# Design review: a nanobody against a Ras association domain-containing protein

The target was a Ras association domain-containing protein from Obtectomera, possibly a single domain of it.

Target sequence: MIVRVWCESGAGWAPTHVPVTPHTSCRDVLDCCREPGDEPCLLFSVHPTHGVHVLRDTELPLEVASALGPEVQFVLKYIDGEYK

Starting nanobody, numbered sequentially along the chain: EVQLVESGGGLVQPGGSLRLSCAASRFSPNVVMMYWVRQAPGKGLEWVSEIQVKGGGTKYPDSVKGRFTISRDNAKNTLYLQMNSLRPEDTAVYYCAALEHPNVRDSPEGIKSYRGQGTLVTVSS

Backbone model:
């Protein structure tokens, strides 16, 4: 099963496709999309009607996608300092 | 640009309470969610609460659920984190953060998340 994660880059936003199982956690997905030593980042779910939520490390992305349906987007966002 | 300024940190004994405040320098209509994160010495970032701007829905991880309460005062553009039953493991720098989401249906372009400088909370006897 593949989940698409939008990752911010210097050139804009690009999707990363992460292979997952029903036991794969959001922590696993976040670790897959980031490199070691990167600045702090969080994984978010974005949905047009359910809004934007921080995904907990223990949540399961396949369960989130099943509950929210195909309009959900997963977004990895680095939490920069006081600016931007 | 919007700046977030945290305050209210300090030294508190285990079992004590503390209320953190986060003042926003101006309102941005694109902010859809505000949240608190913390970073303990030598550790990674841990999310500890969120609140939806529309509707006021809140969420917490199990590590703080029942002890921490996030709230907003819309009239003052201020976010709060009430921390009760504090434990030594709650010692960290706490950051207030905001997430902006422009209305982009097919792409996350324009999603922005930013934080303040942080306020130190030390829980020790």
């Amino acid at each position: 099963m593949i989940v698409r994660v939008w990752c911010e880059s210097g050139a804009g936003w690009a999707p990363t496709h992460v292979p997952v199982t029903p036991h794969t956690s959001c922590r696993d997905v976040l670790d897959c999309c980031r490199e070691p030593g990167d600045e702090p980042c969080l994984l978010f779910s974005v949905h047009p009607t359910h809004g934007v939520h921080v995904l907990r490390d223990t949540e399961l992305p396949l369960e989130v996608a099943s509950a929210l349906g195909p309009e959900v987007q997963f977004v990895l966002k680095y939490i920069d300092g006081e600016y931007k | 640009e919007v700046q977030l300024v945290e305050s209210g940190g300090g030294l508190v004994q285990p079992g004590g309470s503390l209320r953190l405040s986060c003042a926003a320098s101006r309102f941005s209509p694109n902010v859809v969610m505000m949240y608190w994160v913390r970073q303990a010495p030598g550790k990674g970032l841990e999310w500890v609460s969120e609140i939806q701007v529309k509707g006021g829905g809140t969420k917490y991880p199990d590590s703080v659920k029942g002890r921490f309460t996030i709230s907003r005062d819309n009239a003052k553009n201020t976010l709060y984190l009430q921390m009760n039953s504090l434990r030594p493991e709650d010692t960290a720098v706490y950051y207030c953060a905001a997430l902006e989401h422009p209305n982009v249906r097919d792409s996350p372009e324009g999603i922005k998340s930013y934080r303040g400088q942080g306020t130190l909370v030390t829980v020790s006897s």

Every structure and binding outcome described here was predicted by computation, and none was measured.

## Round 1: Y35N

Y35N, in the binder's CDR1, was predicted to diminish binding, so the starting design remained the template for further replacements. Tyr35 had rested against Leu42 and Phe44 on a target strand, whereas the Asn35 variant could not be placed with confidence. A short, polar amide was probably a poor substitute for an aromatic ring on this hydrophobic surface.

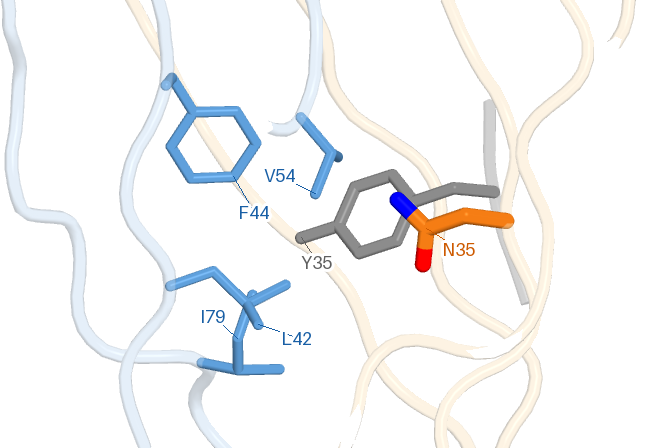
Y35N, with the old side chain in gray, the new one in orange, and target Leu42, Phe44, Val54 and Ile79 in blue. The close-ups each come from a single predicted structure, whose polar contacts are dashed; only those that persist from model to model count as bonds in the text.

## Round 2: V32Q

The CDR1 replacement V32Q was predicted to be neutral and was not kept. Val32 had lain against target Val52, while Gln32 only grazed that residue and Gly51. In CDR3, the backbone of Arg105 gained a hydrogen bond to target Gln73 and Ser107 met target Trp6, but Glu109 left target Trp13. These gains and losses may have balanced out.

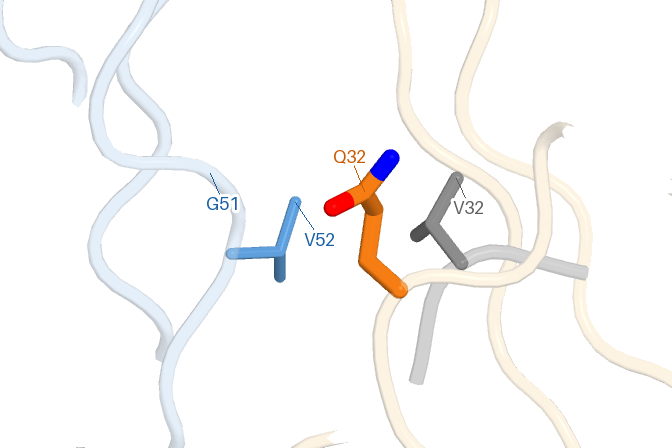
V32Q beside target Gly51 and Val52.

## Round 3: Y35F and S107T

With Y35F in CDR1 and S107T in CDR3, predicted affinity increased, and this variant became the template. Phe35 covered target Leu42 and Phe44 as tyrosine had, so that packing did not require the hydroxyl. Neither serine nor threonine at position 107 made a steady target contact.

Elsewhere, binder Ser113 gained hydrogen bonds to target Lys77 and the backbone of Tyr78, while binder Leu45 lost contact with target Ile79. Because the replacements came together, neither could be credited alone.

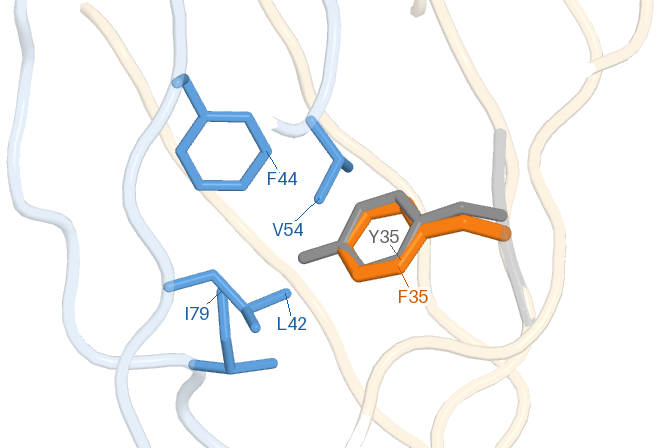
Y35F among target Leu42, Phe44, Val54 and Ile79.

## Round 4: K59L and K112D

The variant pairing K59L in CDR2 with K112D in CDR3 ranked lower and was set aside. In the template, Lys59 had donated a hydrogen bond to the backbone of target Val54, and Lys112 had brushed target Lys77. The variant had no reliable binding geometry. Leucine's side chain could not supply that hydrogen bond, but either replacement might have caused the decline.

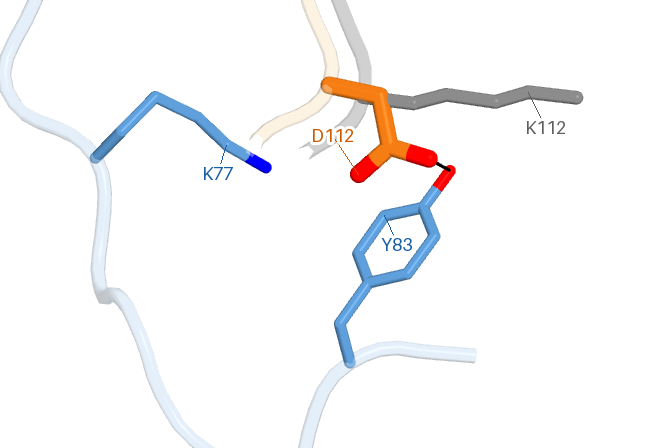
K112D near target Lys77 and Tyr83.

## Round 5: P108N

P108N, in CDR3, was predicted to be deleterious, and the template kept its proline. Pro108 had nestled against target Trp6 and Trp13; with asparagine, the modelled complex became uncertain. Proline rings stack well on aromatic faces and restrict the backbone, so the replacement may have cost both packing and loop shape.

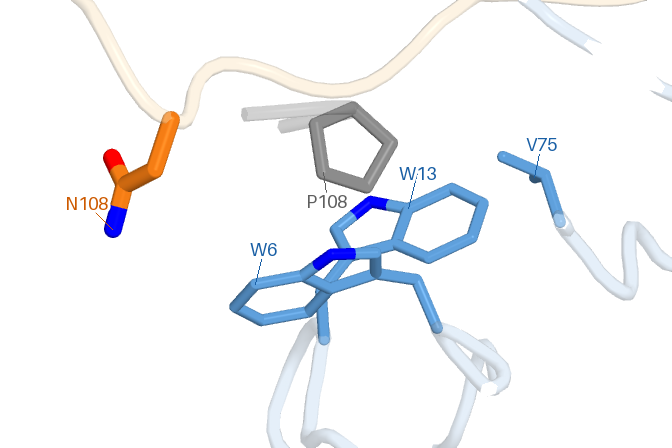
P108N with target Trp6, Trp13 and Val75, the variant superimposed on the earlier design's pose.

## Round 6: A97W

The predicted effect of A97W, at the base of CDR3, was strongly negative, and it was discarded. Ala97 had made only glancing contact with target Ile79, and no dependable arrangement emerged for the tryptophan variant. The bulky indole plausibly crowded the interface or the nanobody's own neighboring side chains.

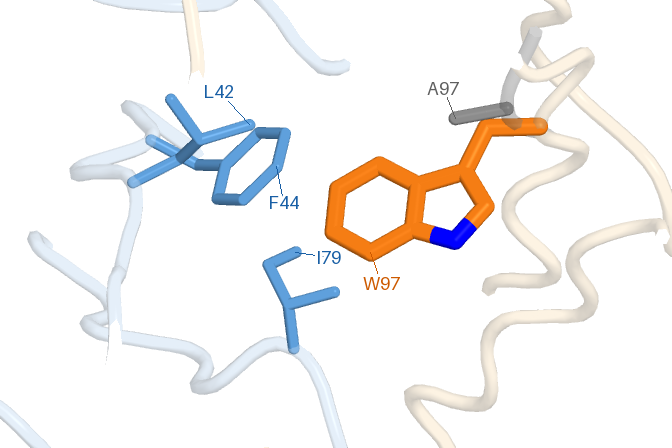
A97W alongside target Leu42, Phe44 and Ile79.

## Round 7: I111T

Predicted affinity decreased with I111T in CDR3, leaving the template unchanged. Ile111 had spanned Val75 and Lys77 on a target strand, whereas Thr111 reached only Lys77. Threonine retained the branched shape but was smaller and more polar, which suggested that hydrophobic bulk was useful here.

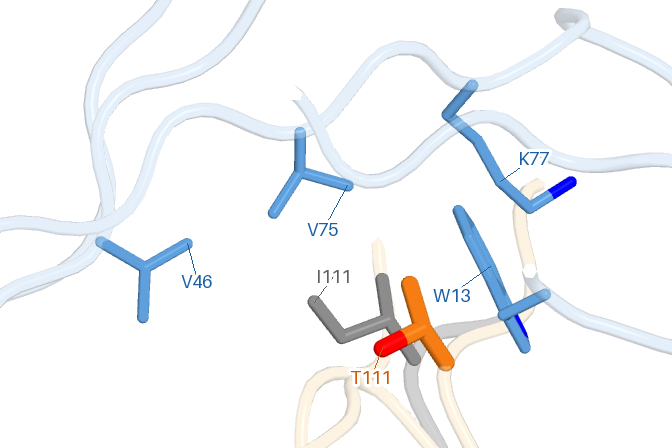
I111T with target Trp13, Val46, Val75 and Lys77.

## Round 8: Q52H

Q52H, in CDR2, ranked lower than the template and was dropped. Binder Gln52 had hydrogen-bonded to the backbone of target Val52 and to target His53, against which it also lay. The histidine variant could not be positioned reliably. Although histidine can also form hydrogen bonds, its rigid ring probably could not reproduce the reach and geometry of the flexible amide.

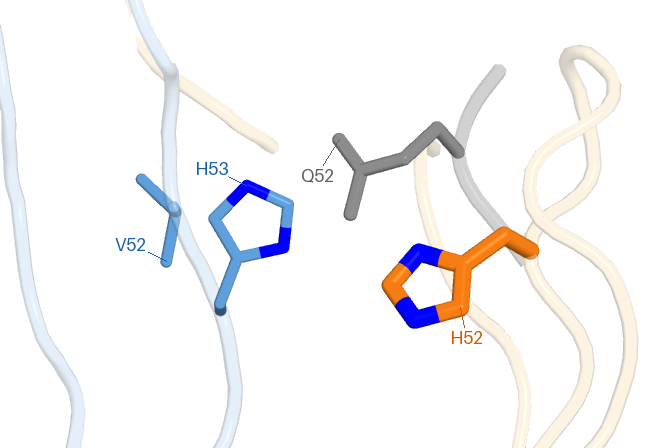
Q52H next to target Val52 and His53.

## Round 9: M33L

M33L, in CDR1, was predicted to boost binding and entered the template. Met33 had contacted target Phe44, Val52 and Val54, and Leu33 retained Phe44 and Val52. The contacts alone did not explain the gain. Leucine, being branched and less flexible, may have fitted this hydrophobic patch while giving up less freedom of movement.

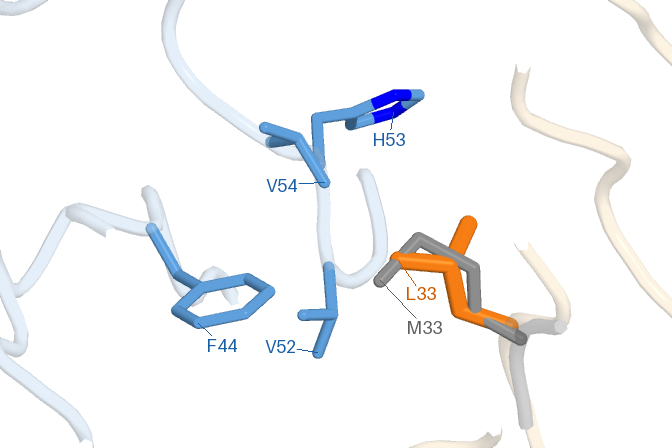
M33L with target Phe44, Val52, His53 and Val54.

## Round 10: D106N

The CDR3 replacement D106N had a negative predicted effect and was not adopted. Aspartate and asparagine both merely skimmed target Gln73, although binder His101 lost its contact with target Val46. Removing the charge may have shifted the loop, but the local contacts offered no clear cause.

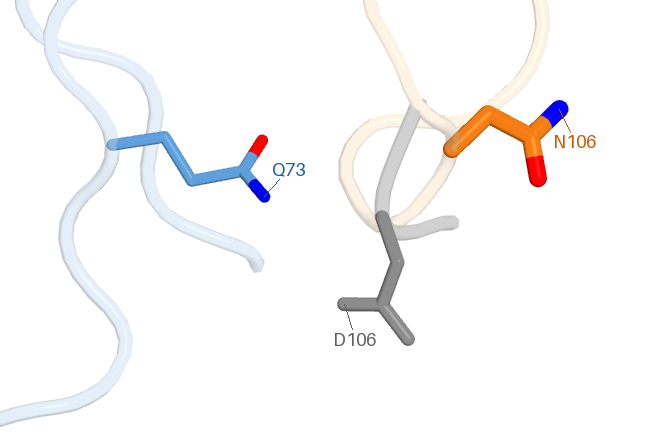
D106N beside target Gln73.

## Round 11: E50L

E50L, in CDR2, was predicted to diminish binding greatly, so glutamate stayed. Glu50 had formed hydrogen bonds to target His53 and the backbone of Val54. Leu50 offered only nonpolar contact with Val54, and binder Gln52 also lost its hydrogen bond and packing with His53. The carboxylate appeared to anchor a polar network along this target strand, a role that a hydrocarbon side chain could not fill.

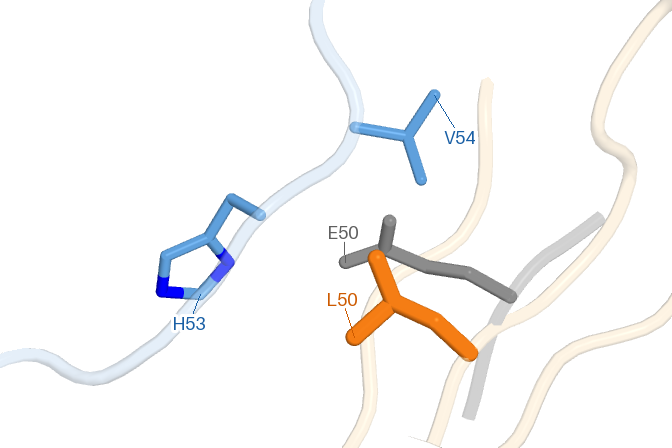
E50L facing target His53 and Val54.

## Round 12: K112Q

With K112Q in CDR3, the design ranked lower, and the template stood. Both side chains made only marginal contact with target Lys77, so the contacts left the result unexplained. A role for the positive charge was possible and would fit round 4, although that round had also changed another position.

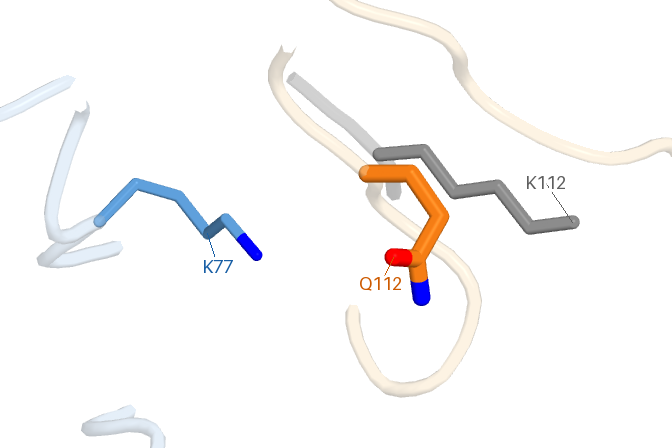
K112Q near target Lys77.

## Round 13: V32Q

V32Q, now made on the template carrying Leu33, Phe35 and Thr107, again left predicted affinity about the same and was not retained. This time Gln32 sat against target Val52 just as valine had. Its methylene groups could presumably provide the modest nonpolar contact that this CDR1 position made.

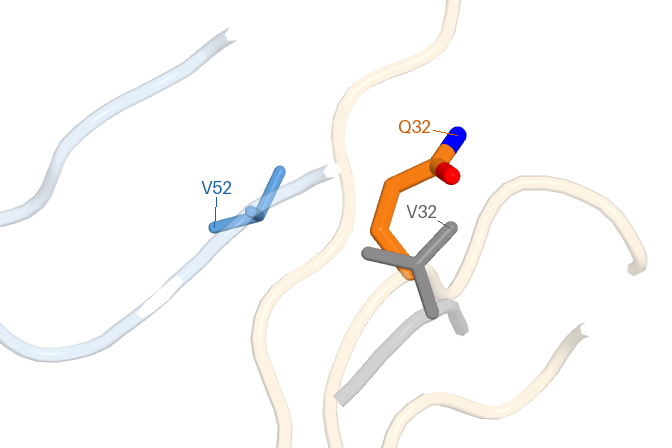
V32Q alongside target Val52.

## Round 14: E50I

E50I was predicted to be highly deleterious and was rejected. Isoleucine could not replace the hydrogen bonds from this CDR2 glutamate to target His53 and the Val54 backbone, and the variant yielded no trustworthy placement. As with leucine, a hydrophobic side chain seemed ill-suited to these polar groups.

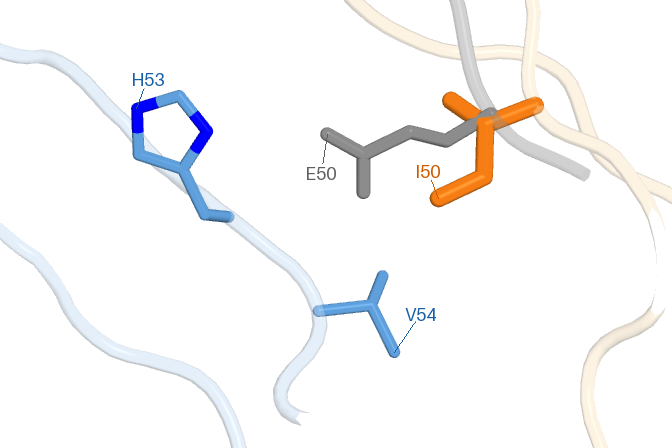
E50I next to target His53 and Val54.

## Round 15: D106L

The predicted effect of D106L, in CDR3, was neutral, and the template kept Asp106. Where aspartate had only grazed target Gln73, Leu106 lay against target loop residues Pro48 and Gly51 and formed a main-chain hydrogen bond with the Pro48 backbone.

Binder Phe35 gained contact with target Val54, and binder His101 lost target Val46. Binder Pro108 exchanged target Trp13 for Gln73, while binder Ile111 left target Val75 and bonded through its backbone to target Lys77. The loop apparently traded one set of contacts for a comparable one. Since leucine was tolerated, loss of charge alone was unlikely to explain round 10.

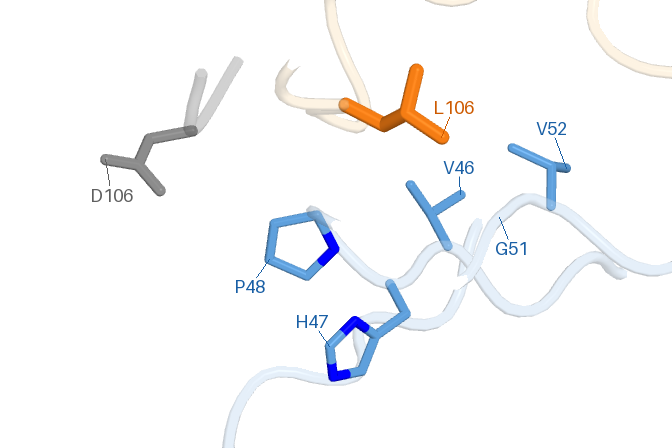
D106L with target Val46, His47, Pro48, Gly51 and Val52, the old binder superimposed on the new pose.

## Round 16: P108M and E109F

Predicted affinity decreased sharply when P108M and E109F were combined in CDR3, and neither was kept. Pro108 had fitted against target Trp6, Trp13 and Val75, with Glu109 also touching Trp13. The variant's position on the target was uncertain. Losing proline was a plausible cause, in line with round 5, but its effect could not be separated from that of the added phenylalanine.

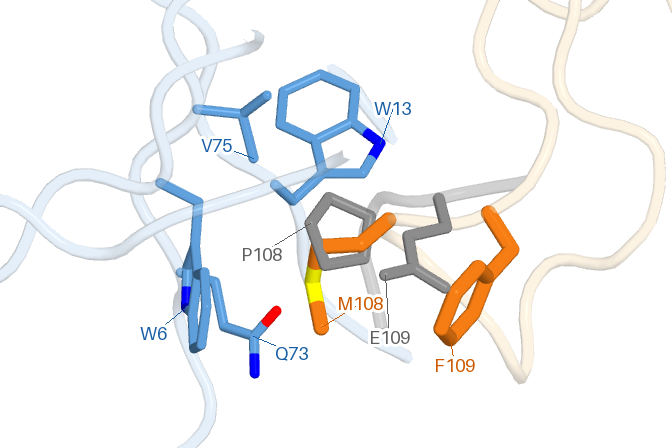
P108M and E109F with target Trp6, Trp13, Gln73 and Val75.

## Round 17: H101I

H101I, in CDR3, was predicted to boost binding greatly and was carried into the template. His101 had contacted target Val46, whereas Ile101 engaged both Val46 and Val52. Binder Phe35 also gained target Val54, and binder Ile111 gained target Trp13. A branched aliphatic side chain probably matched the valines better than the polar imidazole had, and may have helped the surrounding interface settle.

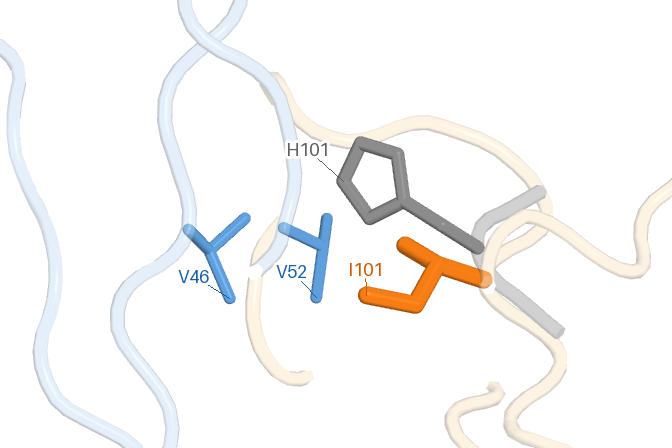
H101I beside target Val46 and Val52.

## Round 18: S113V

S113V, near the end of CDR3, ranked far lower and was not taken forward. Ser113 had lain against target Lys77 and hydrogen-bonded to it and to the backbones of Tyr78 and Asp80. Val113 touched Lys77 and Ile79 but made none of those bonds.

Binder Ile101 also lost target Val46 and Val52, and binder Lys59 lost target His53. New contacts from binder Leu45 to target Ile79 and from binder Leu99 to target Val52 did not compensate. The serine hydroxyl likely helped hold CDR3 in register with the target.

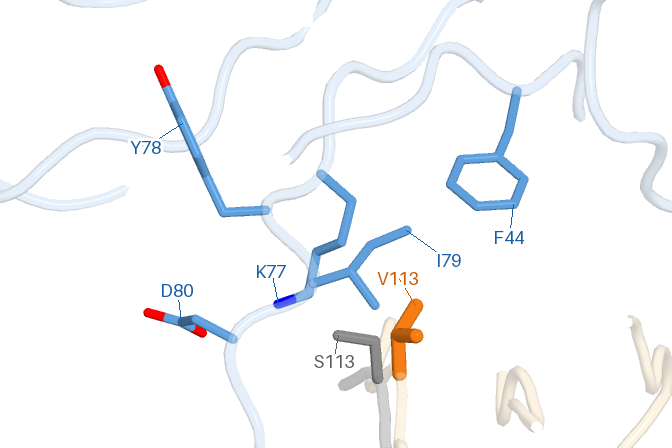
S113V with target Phe44, Lys77, Tyr78, Ile79 and Asp80.

## Round 19: E50T

The CDR2 replacement E50T had a strongly negative predicted effect, and the template was retained. Thr50 touched target Val54 but lacked glutamate's hydrogen bonds to His53 and the Val54 backbone. Binder Phe35 moved from target Phe44 and Val54 to Ile79, and binder Trp47 gained target Leu42. Binder Lys59 exchanged its contact with target His53 for a hydrogen bond to the Val54 backbone.

Threonine's hydroxyl did not rescue the position. Taken with leucine and isoleucine, it suggested a need for glutamate's length, its carboxylate or both.

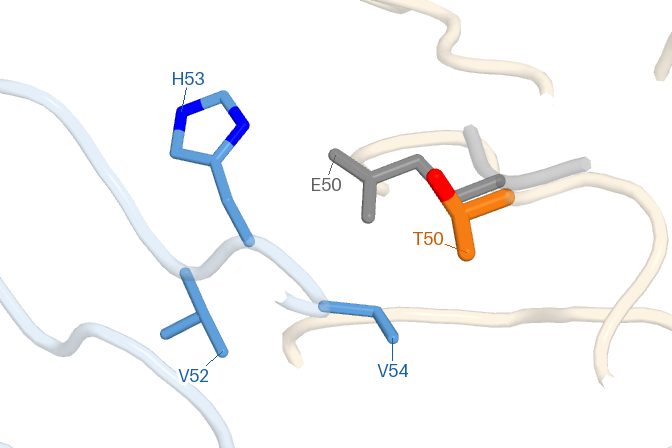
E50T near target Val52, His53 and Val54.

## The best design and what the target favored

The best design was the template from round 17. It carried M33L, Y35F, H101I and S107T, ranked far higher than the start, and had a confidently predicted interface.

Final sequence: EVQLVESGGGLVQPGGSLRLSCAASRFSPNVVLMFWVRQAPGKGLEWVSEIQVKGGGTKYPDSVKGRFTISRDNAKNTLYLQMNSLRPEDTAVYYCAALEIPNVRDTPEGIKSYRGQGTLVTVSS

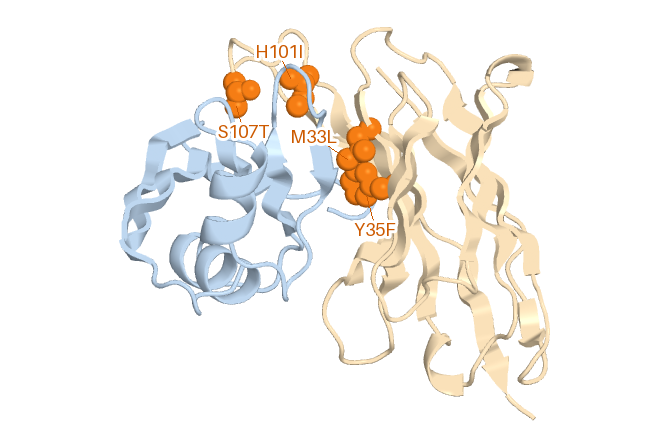
The whole final complex, with the target in pale blue, the binder in pale orange and the side chains that differ from the start as orange spheres.

The predictions favored hydrophobic coverage of the target strands bearing Leu42, Phe44, Val46, Val52 and Val54. The binder supplied it through Leu33, an aromatic ring at position 35, Leu99 and especially Ile101. At the patch formed by target Trp6, Trp13 and Val75, they favored keeping the binder's rigid Pro108 and nonpolar Ile111.

They also favored specific polar anchors: binder Glu50 and Gln52 along target Val52 to Val54, and the small hydroxyl-bearing Ser113 beside target Lys77 to Asp80. Binder Lys112 was preferred for reasons the contacts did not reveal. Position 32 tolerated glutamine, and position 106 tolerated leucine but not asparagine.

The predictions argued most strongly against trading the hydrogen bonds of binder Glu50 or Ser113 for nonpolar contact, putting a bulky residue at Ala97, or replacing Pro108 and Glu109 together with large hydrophobic side chains. Added hydrophobicity was predicted to help where it faced nonpolar target side chains and left the polar anchors intact.